The target is a KTSC domain-containing protein from Phyllobacteriaceae.

Target sequence: MKRVLLAFFLSLLAAKAQAISRYDTKDMSCGQVQSAIEREGAVILRYRSPRDPSALRFDRYVRDRQFCRHNERAETTLVPAADRKACPVRECRPAEPGRRLRLPSRP

Starting nanobody, numbered sequentially along the chain: DVQLVESGGGLVQPGGSLRLSCAASESIASMAMMAWYRQGPGEQRELVAVIFGDGDTEYADSVKGRFTISRDNAKNMVYLLMSNLRPEDTAVYYCNRGRPGPWGQGTQVTVSS

Predicted starting complex, target first:
């Protein structure tokens, strides 16, 4: 009984530990938002549009492209935070055509 | 890349119901979130409902109590059950993984008396 319950409890904890954390940016400073992303690698942020507070948003944000698919890049975007409207964070976006072949200038 | 195909839209009278379906090309069980969005005439695209990897859901204020998001991981399907439809629910509905794009074709829902 106790061994089965303990194993079940540990399995539930492991499943929860694999779940991506969700944060509401309403009560977080920009630094706190950025620190959560840096610490965890990827998070979901919940926020409301500054232009339309009825517009709820949930999106995934990442520390760097290691947390994106191989055909994606981590691009800077802005989310609202408690202390500023425009907190820089990164999101995964599809790679541009040409696959980021920033070819050197060719005279 | 994950392909998401929306279906189930149509013309319905006010007070009616529809169920939208979203078929995914790969396992949705590993996705951090799946969501429905809509864009009405002359409006910006807005979140309607979201279901997270742990099964929790959230809804836009305008649809709470009328819409239900659900998923079937075995079939790789996400659903949006819409009840008590109103003319302001008229929009193209899109399924997405909580990313800004690319968007699919969507499915048109028209609520008209």
């Amino acid at each position: 009984m106790k061994r089965v319950l303990l194993a079940f409890f540990l399995s539930l904890l492991a499943a929860k530990a694999q779940a991506i954390s969700r944060y509401d940016t309403k009560d977080m400073s920009c630094g706190q938002v950025q620190s959560a992303i840096e610490r965890e690698g990827a998070v979901i942020l919940r926020y409301r549009s500054p232009r339309d507070p009825s517009a709820l948003r949930f999106d995934r944000y990442v520390r760097d492209r290691q947390f994106c698919r191989h055909n994606e890049r981590a691009e800077t975007t802005l989310v609202p935070a408690a202390d500023r409207k425009a907190c820089p964070v990164r999101e995964c976006r599809p790679a541009e055509p040409g696959r980021r072949l920033r070819l050197p200038s060719r005279p | 890349d994950v392909q998401l195909v929306e279906s189930g839209g149509g013309l319905v009278q006010p007070g009616g119901s529809l169920r939208l379906s979203c078929a995914a090309s790969e396992s949705i069980a590993s996705m951090a979130m799946m969501a429905w969005y809509r864009q009405g005439p002359g409006e910006q695209r807005e979140l309607v409902a979201v279901i997270f990897g742990d099964g929790d859901t959230e809804y836009a204020d305008s649809v709470k109590g009328r819409f239900t998001i659900s998923r079937d991981n075995a079939k790789n399907m996400v659903y949006l059950l819409m009840s008590n439809l109103r003319p302001e629910d008229t929009a193209v509905y899109y399924c997405n993984r909580g990313r800004p794009g690319p968007w699919g074709q969507g499915t048109q829902v028209t609520v008209s008396s």

All structures and binding changes here were computed from predicted interfaces, not measured.

## Trial 1: D56G

The binder carrying D56G matched the starting design in predicted binding. D56, in CDR2, had formed a salt bridge with target R22, and glycine kept no steady contact. The bridge appeared dispensable, perhaps because binder D54 paired with the same arginine. The starting design remained the current lead.

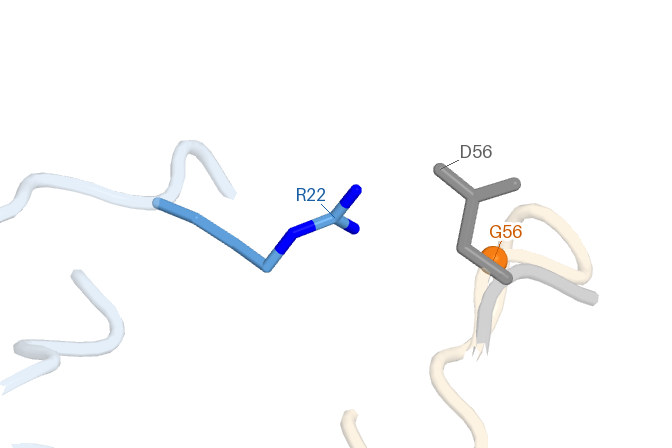
D56G beside target R22, with the old side chain in gray, the new one in orange and target residues in blue. These views use one predicted model apiece and draw its polar contacts as dashes; the text goes by what most predictions agree on, which may be fewer bonds.

## Trial 2: Y59M

Following Y59M, the binder was predicted to bind about as strongly as the current lead. This CDR2 tyrosine had only grazed target L56, and methionine made no lasting contact, so there was probably little to lose. The mutation was not kept.

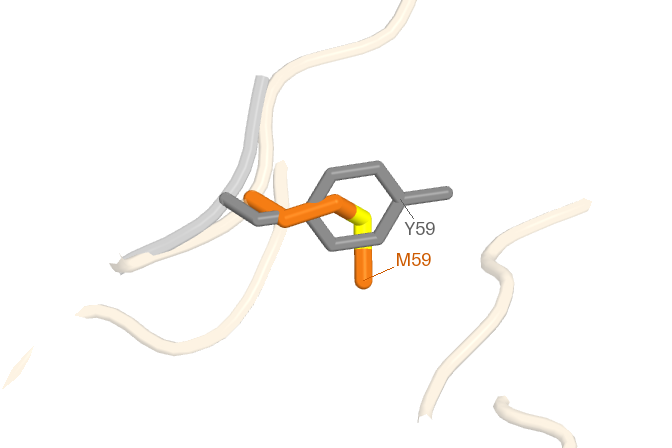
Y59M, with no target residue near enough to be drawn.

## Trial 3: R97K+G98I

R97K+G98I was predicted to weaken binding and was dropped. In CDR3, lysine left a positive charge near target R69, as arginine had. G98 had brushed target F58, D59 and R60, whereas isoleucine found no steady partner.

Elsewhere, binder D56 gained packing against target R22, but binder D1 lost its hydrogen bond to target N71 and binder P100 came away from target E91. These changes suggested a shift in the fit, which could not be assigned to either mutation alone.

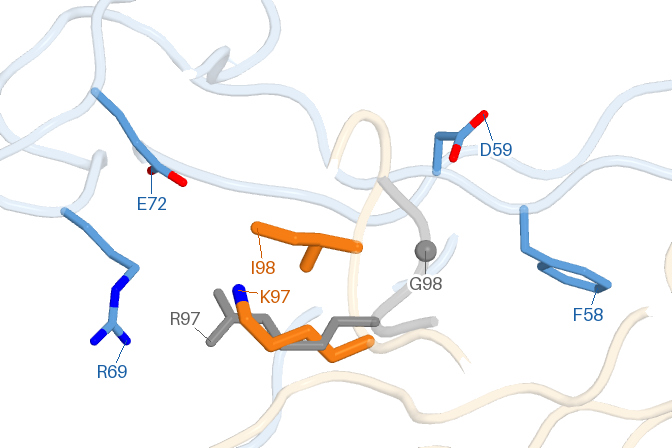
R97K+G98I with target F58, D59, R69 and E72.

## Trial 4: R97N

R97N was a strongly affinity-reducing change in the model and was discarded. Asparagine removed the positive charge beside target R69, which might have been expected to help, yet the variant could not be placed reliably on the target. The contacts did not explain the loss.

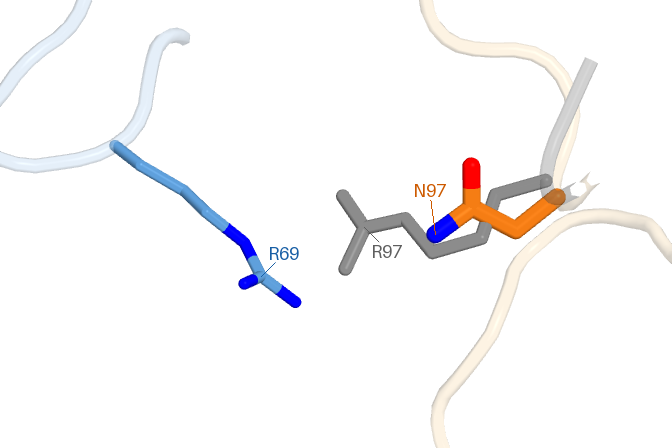
R97N near target R69.

## Trial 5: D54Q

The binder carrying D54Q underperformed the current lead in predicted binding and was set aside. The CDR2 aspartate had formed a salt bridge with target R22, while neutral glutamine rested against target A19 instead. Set beside D56G, this suggested that D54 was the more important acidic partner for R22.

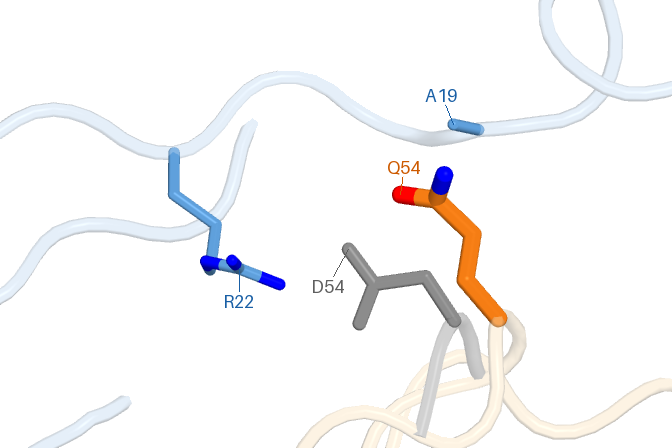
D54Q with target A19 and R22.

## Trial 6: D54L+E58D

Following D54L+E58D, the binder was predicted to bind far more weakly, and the pair was dropped. No dependable pose emerged. Leucine could not replace the salt bridge from D54 to target R22. E58, also in CDR2, had paired with target R46 and lain against target F58, and the shorter aspartate may have reached neither. Their separate effects were unresolved.

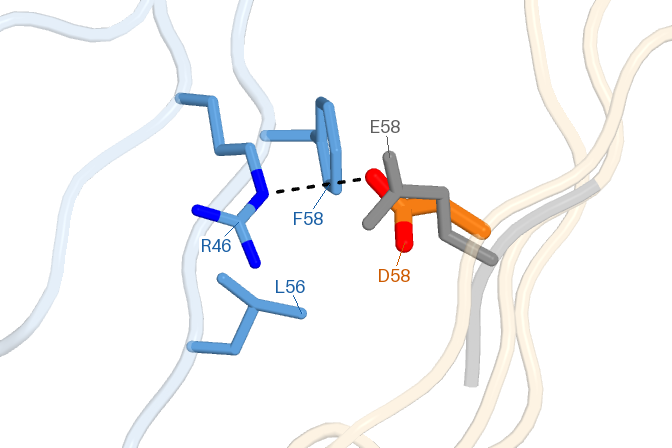
E58D with target R46, L56 and F58.

## Trial 7: M33L+F52L

M33L+F52L was predicted to weaken binding sharply and was not kept. M33 in CDR1 and F52 in CDR2 had both pressed against target I44 and F58, with F52 also meeting target R22. The variant's placement was uncertain. Leucine preserved hydrophobicity at both positions, so the shape of one or both original side chains probably mattered.

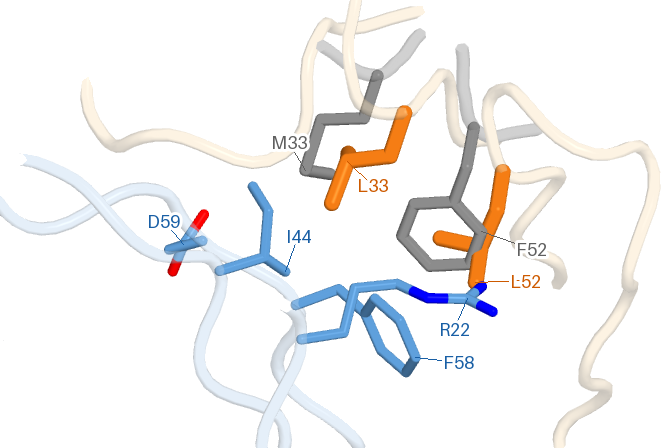
M33L+F52L with target R22, I44, F58 and D59.

## Trial 8: R97G

R97G was an affinity-neutral change in the model, and the current lead stayed as it was. Glycine removed the like-charge pairing with target R69 and made no steady contact. The arginine was evidently not required, but since glycine and asparagine fared so differently, charge alone could not account for this position.

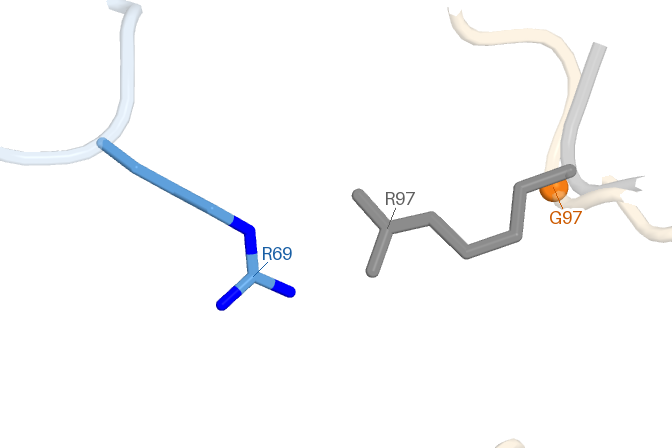
R97G near target R69.

## Trial 9: V50E+P102A

The binder carrying V50E+P102A fell far below the current lead in predicted binding, and both mutations were dropped. V50 in CDR2 had sat against target F58, while P102 in CDR3 had only skimmed target P94. No trustworthy pose was found. Burying a carboxylate against an aromatic ring was a plausible cause, though V50E was not tested alone.

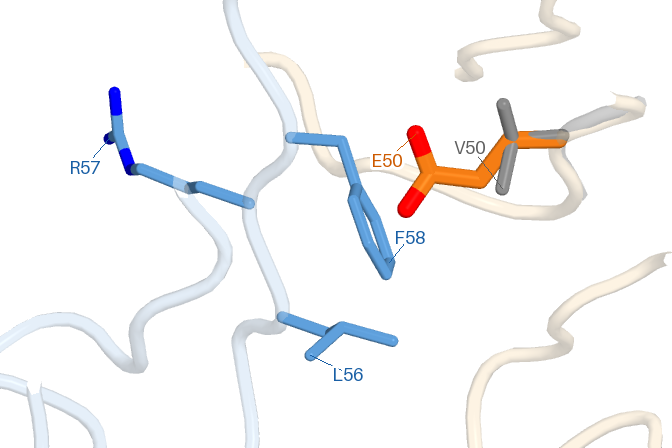
V50E, overlaid on the current lead's pose, with target L56, R57 and F58.

## Trial 10: E58S+G98N

Following E58S+G98N, the binder was expected to bind much more weakly, and the pair was discarded. Serine lacked the charge and length with which E58 had engaged target R46 and F58. Asparagine added bulk where G98 had lain close to target F58, D59 and R60. Either could have contributed, and the modelled complex was too uncertain to say.

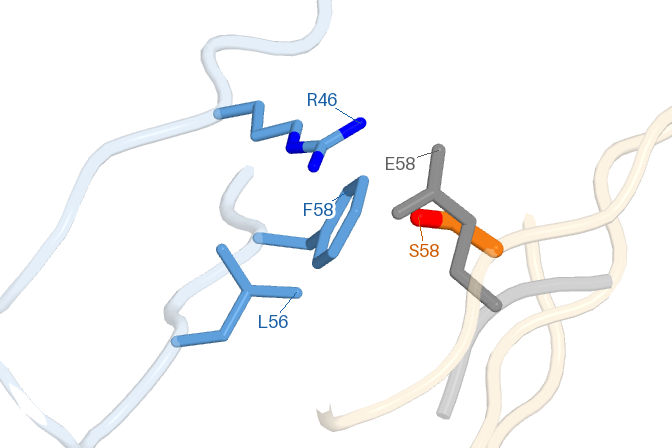
E58S with target R46, L56 and F58.

## Trial 11: F52W

F52W was predicted to weaken binding greatly and was not retained. Phenylalanine had nestled against target R22, I44 and F58, whereas the tryptophan variant had no well-defined pose. Aromatic character alone was apparently insufficient, and the larger ring may not have fitted the space.

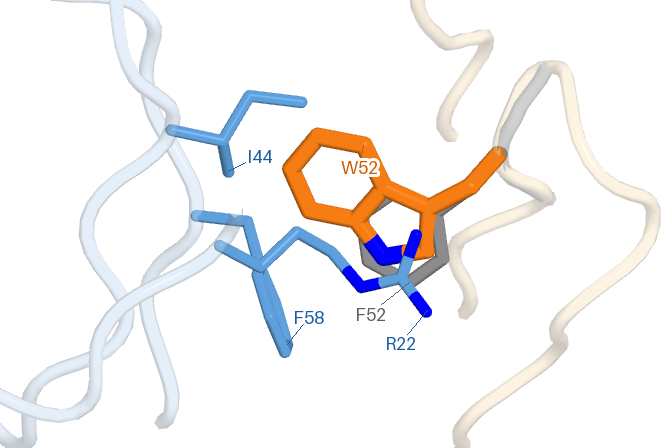
F52W, overlaid on the current lead's pose, with target R22, I44 and F58.

## Trial 12: F52L+G98R

F52L+G98R was a strongly affinity-reducing change in the model and was dropped. Leucine removed the flat ring that had met target R22, I44 and F58. Arginine at binder position 98 introduced bulk and positive charge near target R60. Without a reliable pose, the two effects could not be separated.

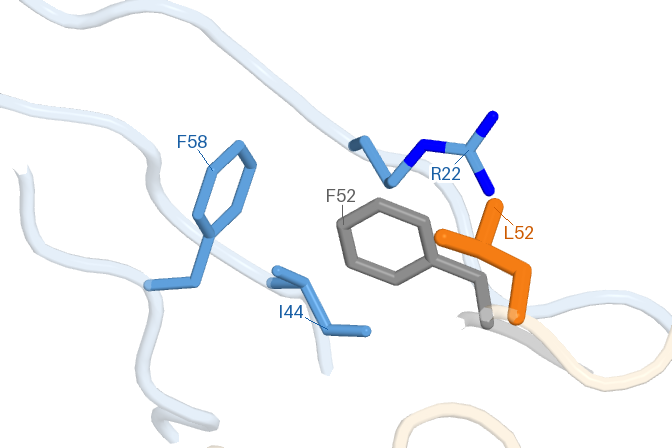
F52L, overlaid on the current lead's pose, with target R22, I44 and F58.

## Trial 13: R97I+P100L

The binder carrying R97I+P100L outperformed the current lead in predicted binding and replaced it. Isoleucine removed the positive charge near target R69 without making a steady contact. Leucine lay against target E91 and R93, as proline had, and the intervening binder R99 gained a salt bridge with target E91.

CDR3 may have settled into a more favorable conformation. Neither mutation could be credited alone, and R97G and R97N had shown that losing the charge was not enough.

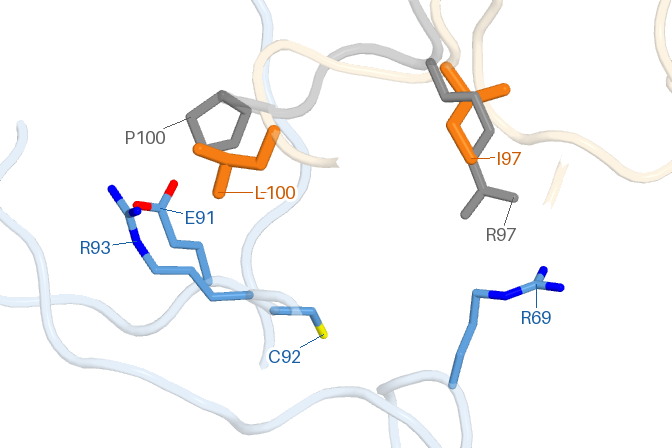
R97I+P100L with target R69, E91, C92 and R93.

## Trial 14: A32I+F52Y

Following A32I+F52Y, the binder was predicted to bind far more weakly than the current lead, and the pair was not kept. A32 in CDR1 had contacted target I20. Isoleucine added bulk there, while tyrosine added a hydroxyl to the ring lying against target R22, I44 and F58. Crowding at either site was possible, but the pose was too doubtful to confirm it.

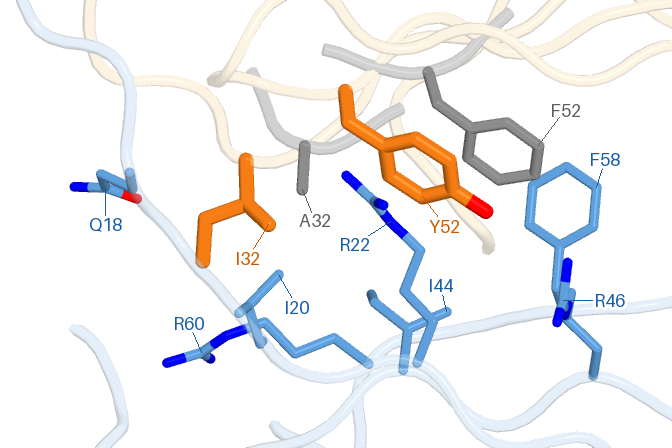
A32I+F52Y with target residues including I20, R22, I44 and F58.

## Trial 15: F52E

F52E was predicted to weaken binding severely and was discarded. Glutamate could in principle have paired with target R22, but it gave up the ring's nonpolar contact with target I44 and F58, and no convincing pose resulted. Together with F52W, this suggested that the site needed both hydrophobicity and a particular size.

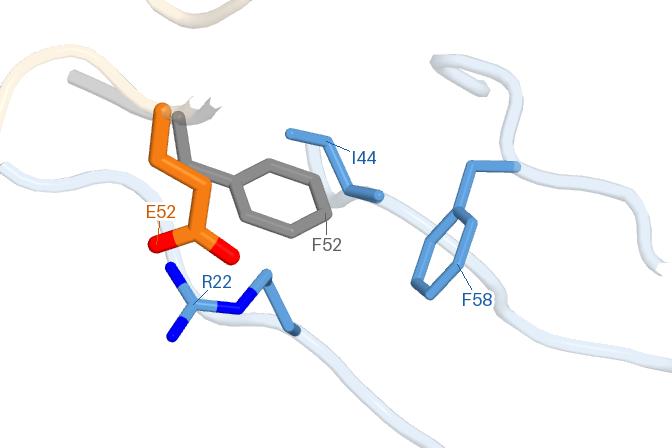
F52E, overlaid on the current lead's pose, with target R22, I44 and F58.

## Trial 16: F52E+R99E

F52E+R99E was a strongly affinity-reducing change in the model and was dropped. In the current lead, CDR3 residue R99 formed salt bridges with target D59 and E91 and a backbone hydrogen bond to D59, despite lying near target R57 and R93. Reversing its charge would have suited those arginines but opposed the acids. The variant had no reliable placement, and because F52E alone had already caused a large predicted loss, little could be learned about R99E.

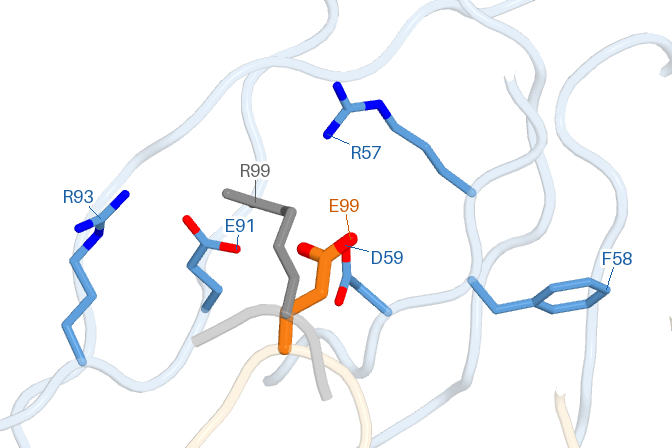
R99E, overlaid on the current lead's pose, with target R57, F58, D59, E91 and R93.

## Trial 17: L100N

The binder carrying L100N outperformed the current lead in predicted binding and took its place, retaining R97I. Leucine had simply rested against target E91 and R93. Asparagine kept the contact with R93 and formed a hydrogen bond to E91. A polar amide probably suited this charged surface better than a hydrocarbon side chain.

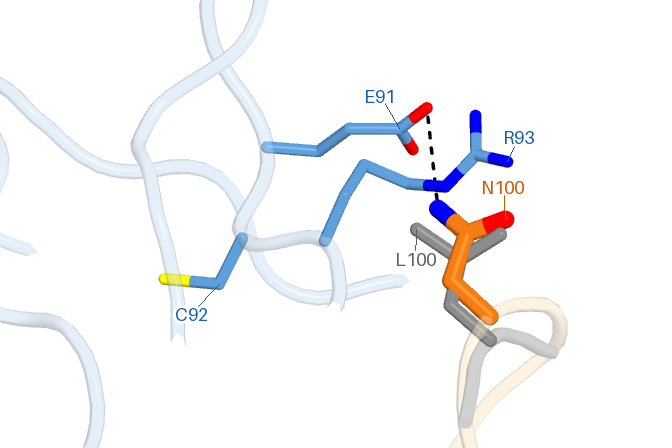
L100N with target E91, C92 and R93.

## Trial 18: D56Q

Following D56Q, the binder was predicted to bind about as strongly as before, and the mutation was not adopted. A hydrogen bond to target R22 replaced the salt bridge. As with D56G, a negative charge at this binder position appeared optional.

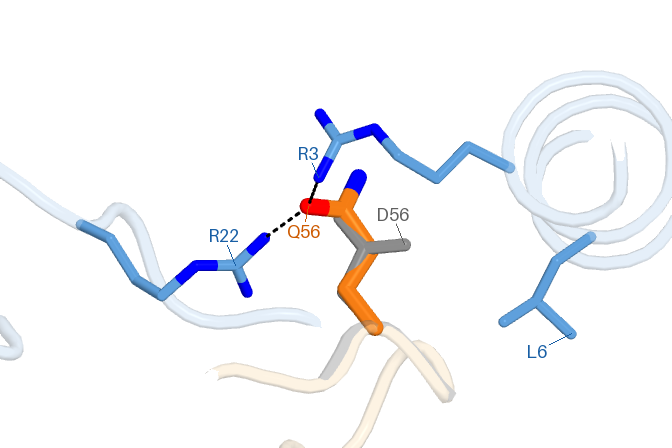
D56Q with target R3, L6 and R22, with the earlier binder overlaid on the new pose.

## The final design and the target's preferences

The best design came from trial 17 and differed from the start by R97I+P100N. It was predicted to bind far better than the starting nanobody, with moderate confidence in the modelled interface.

Final sequence: DVQLVESGGGLVQPGGSLRLSCAASESIASMAMMAWYRQGPGEQRELVAVIFGDGDTEYADSVKGRFTISRDNAKNMVYLLMSNLRPEDTAVYYCNIGRNGPWGQGTQVTVSS

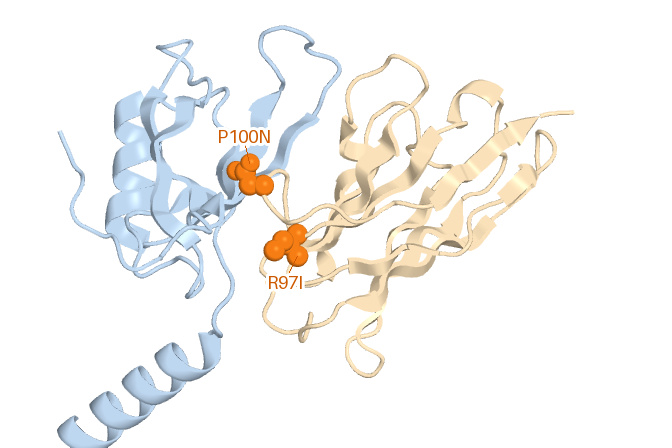
The final complex, with the target in pale blue, the binder in pale orange and side chains that differ from the start as orange spheres.

The predictions favored a close nonpolar fit around target I44 and F58, with phenylalanine at binder position 52 and binder M33 and V50 also covering F58. Beside this patch, they favored aspartate at binder position 54 to pair with target R22, while positions 56 and 59 tolerated the substitutions tried. Binder E58 still touched target F58 in the final model but no longer bridged to R46, so the value of its charge remained uncertain.

In CDR3, the predictions favored asparagine over leucine at position 100, where it hydrogen bonded to target E91, alongside binder R99 paired with target D59 and E91. Isoleucine at position 97 was supported only in combination.

The clearest changes to avoid were a larger ring or an acid at binder position 52, loss of the charge at 54, and asparagine at 97. Replacing binder A32, M33, V50, E58 or G98 also accompanied predicted losses, but always with a second mutation, so the case for preserving them was less certain.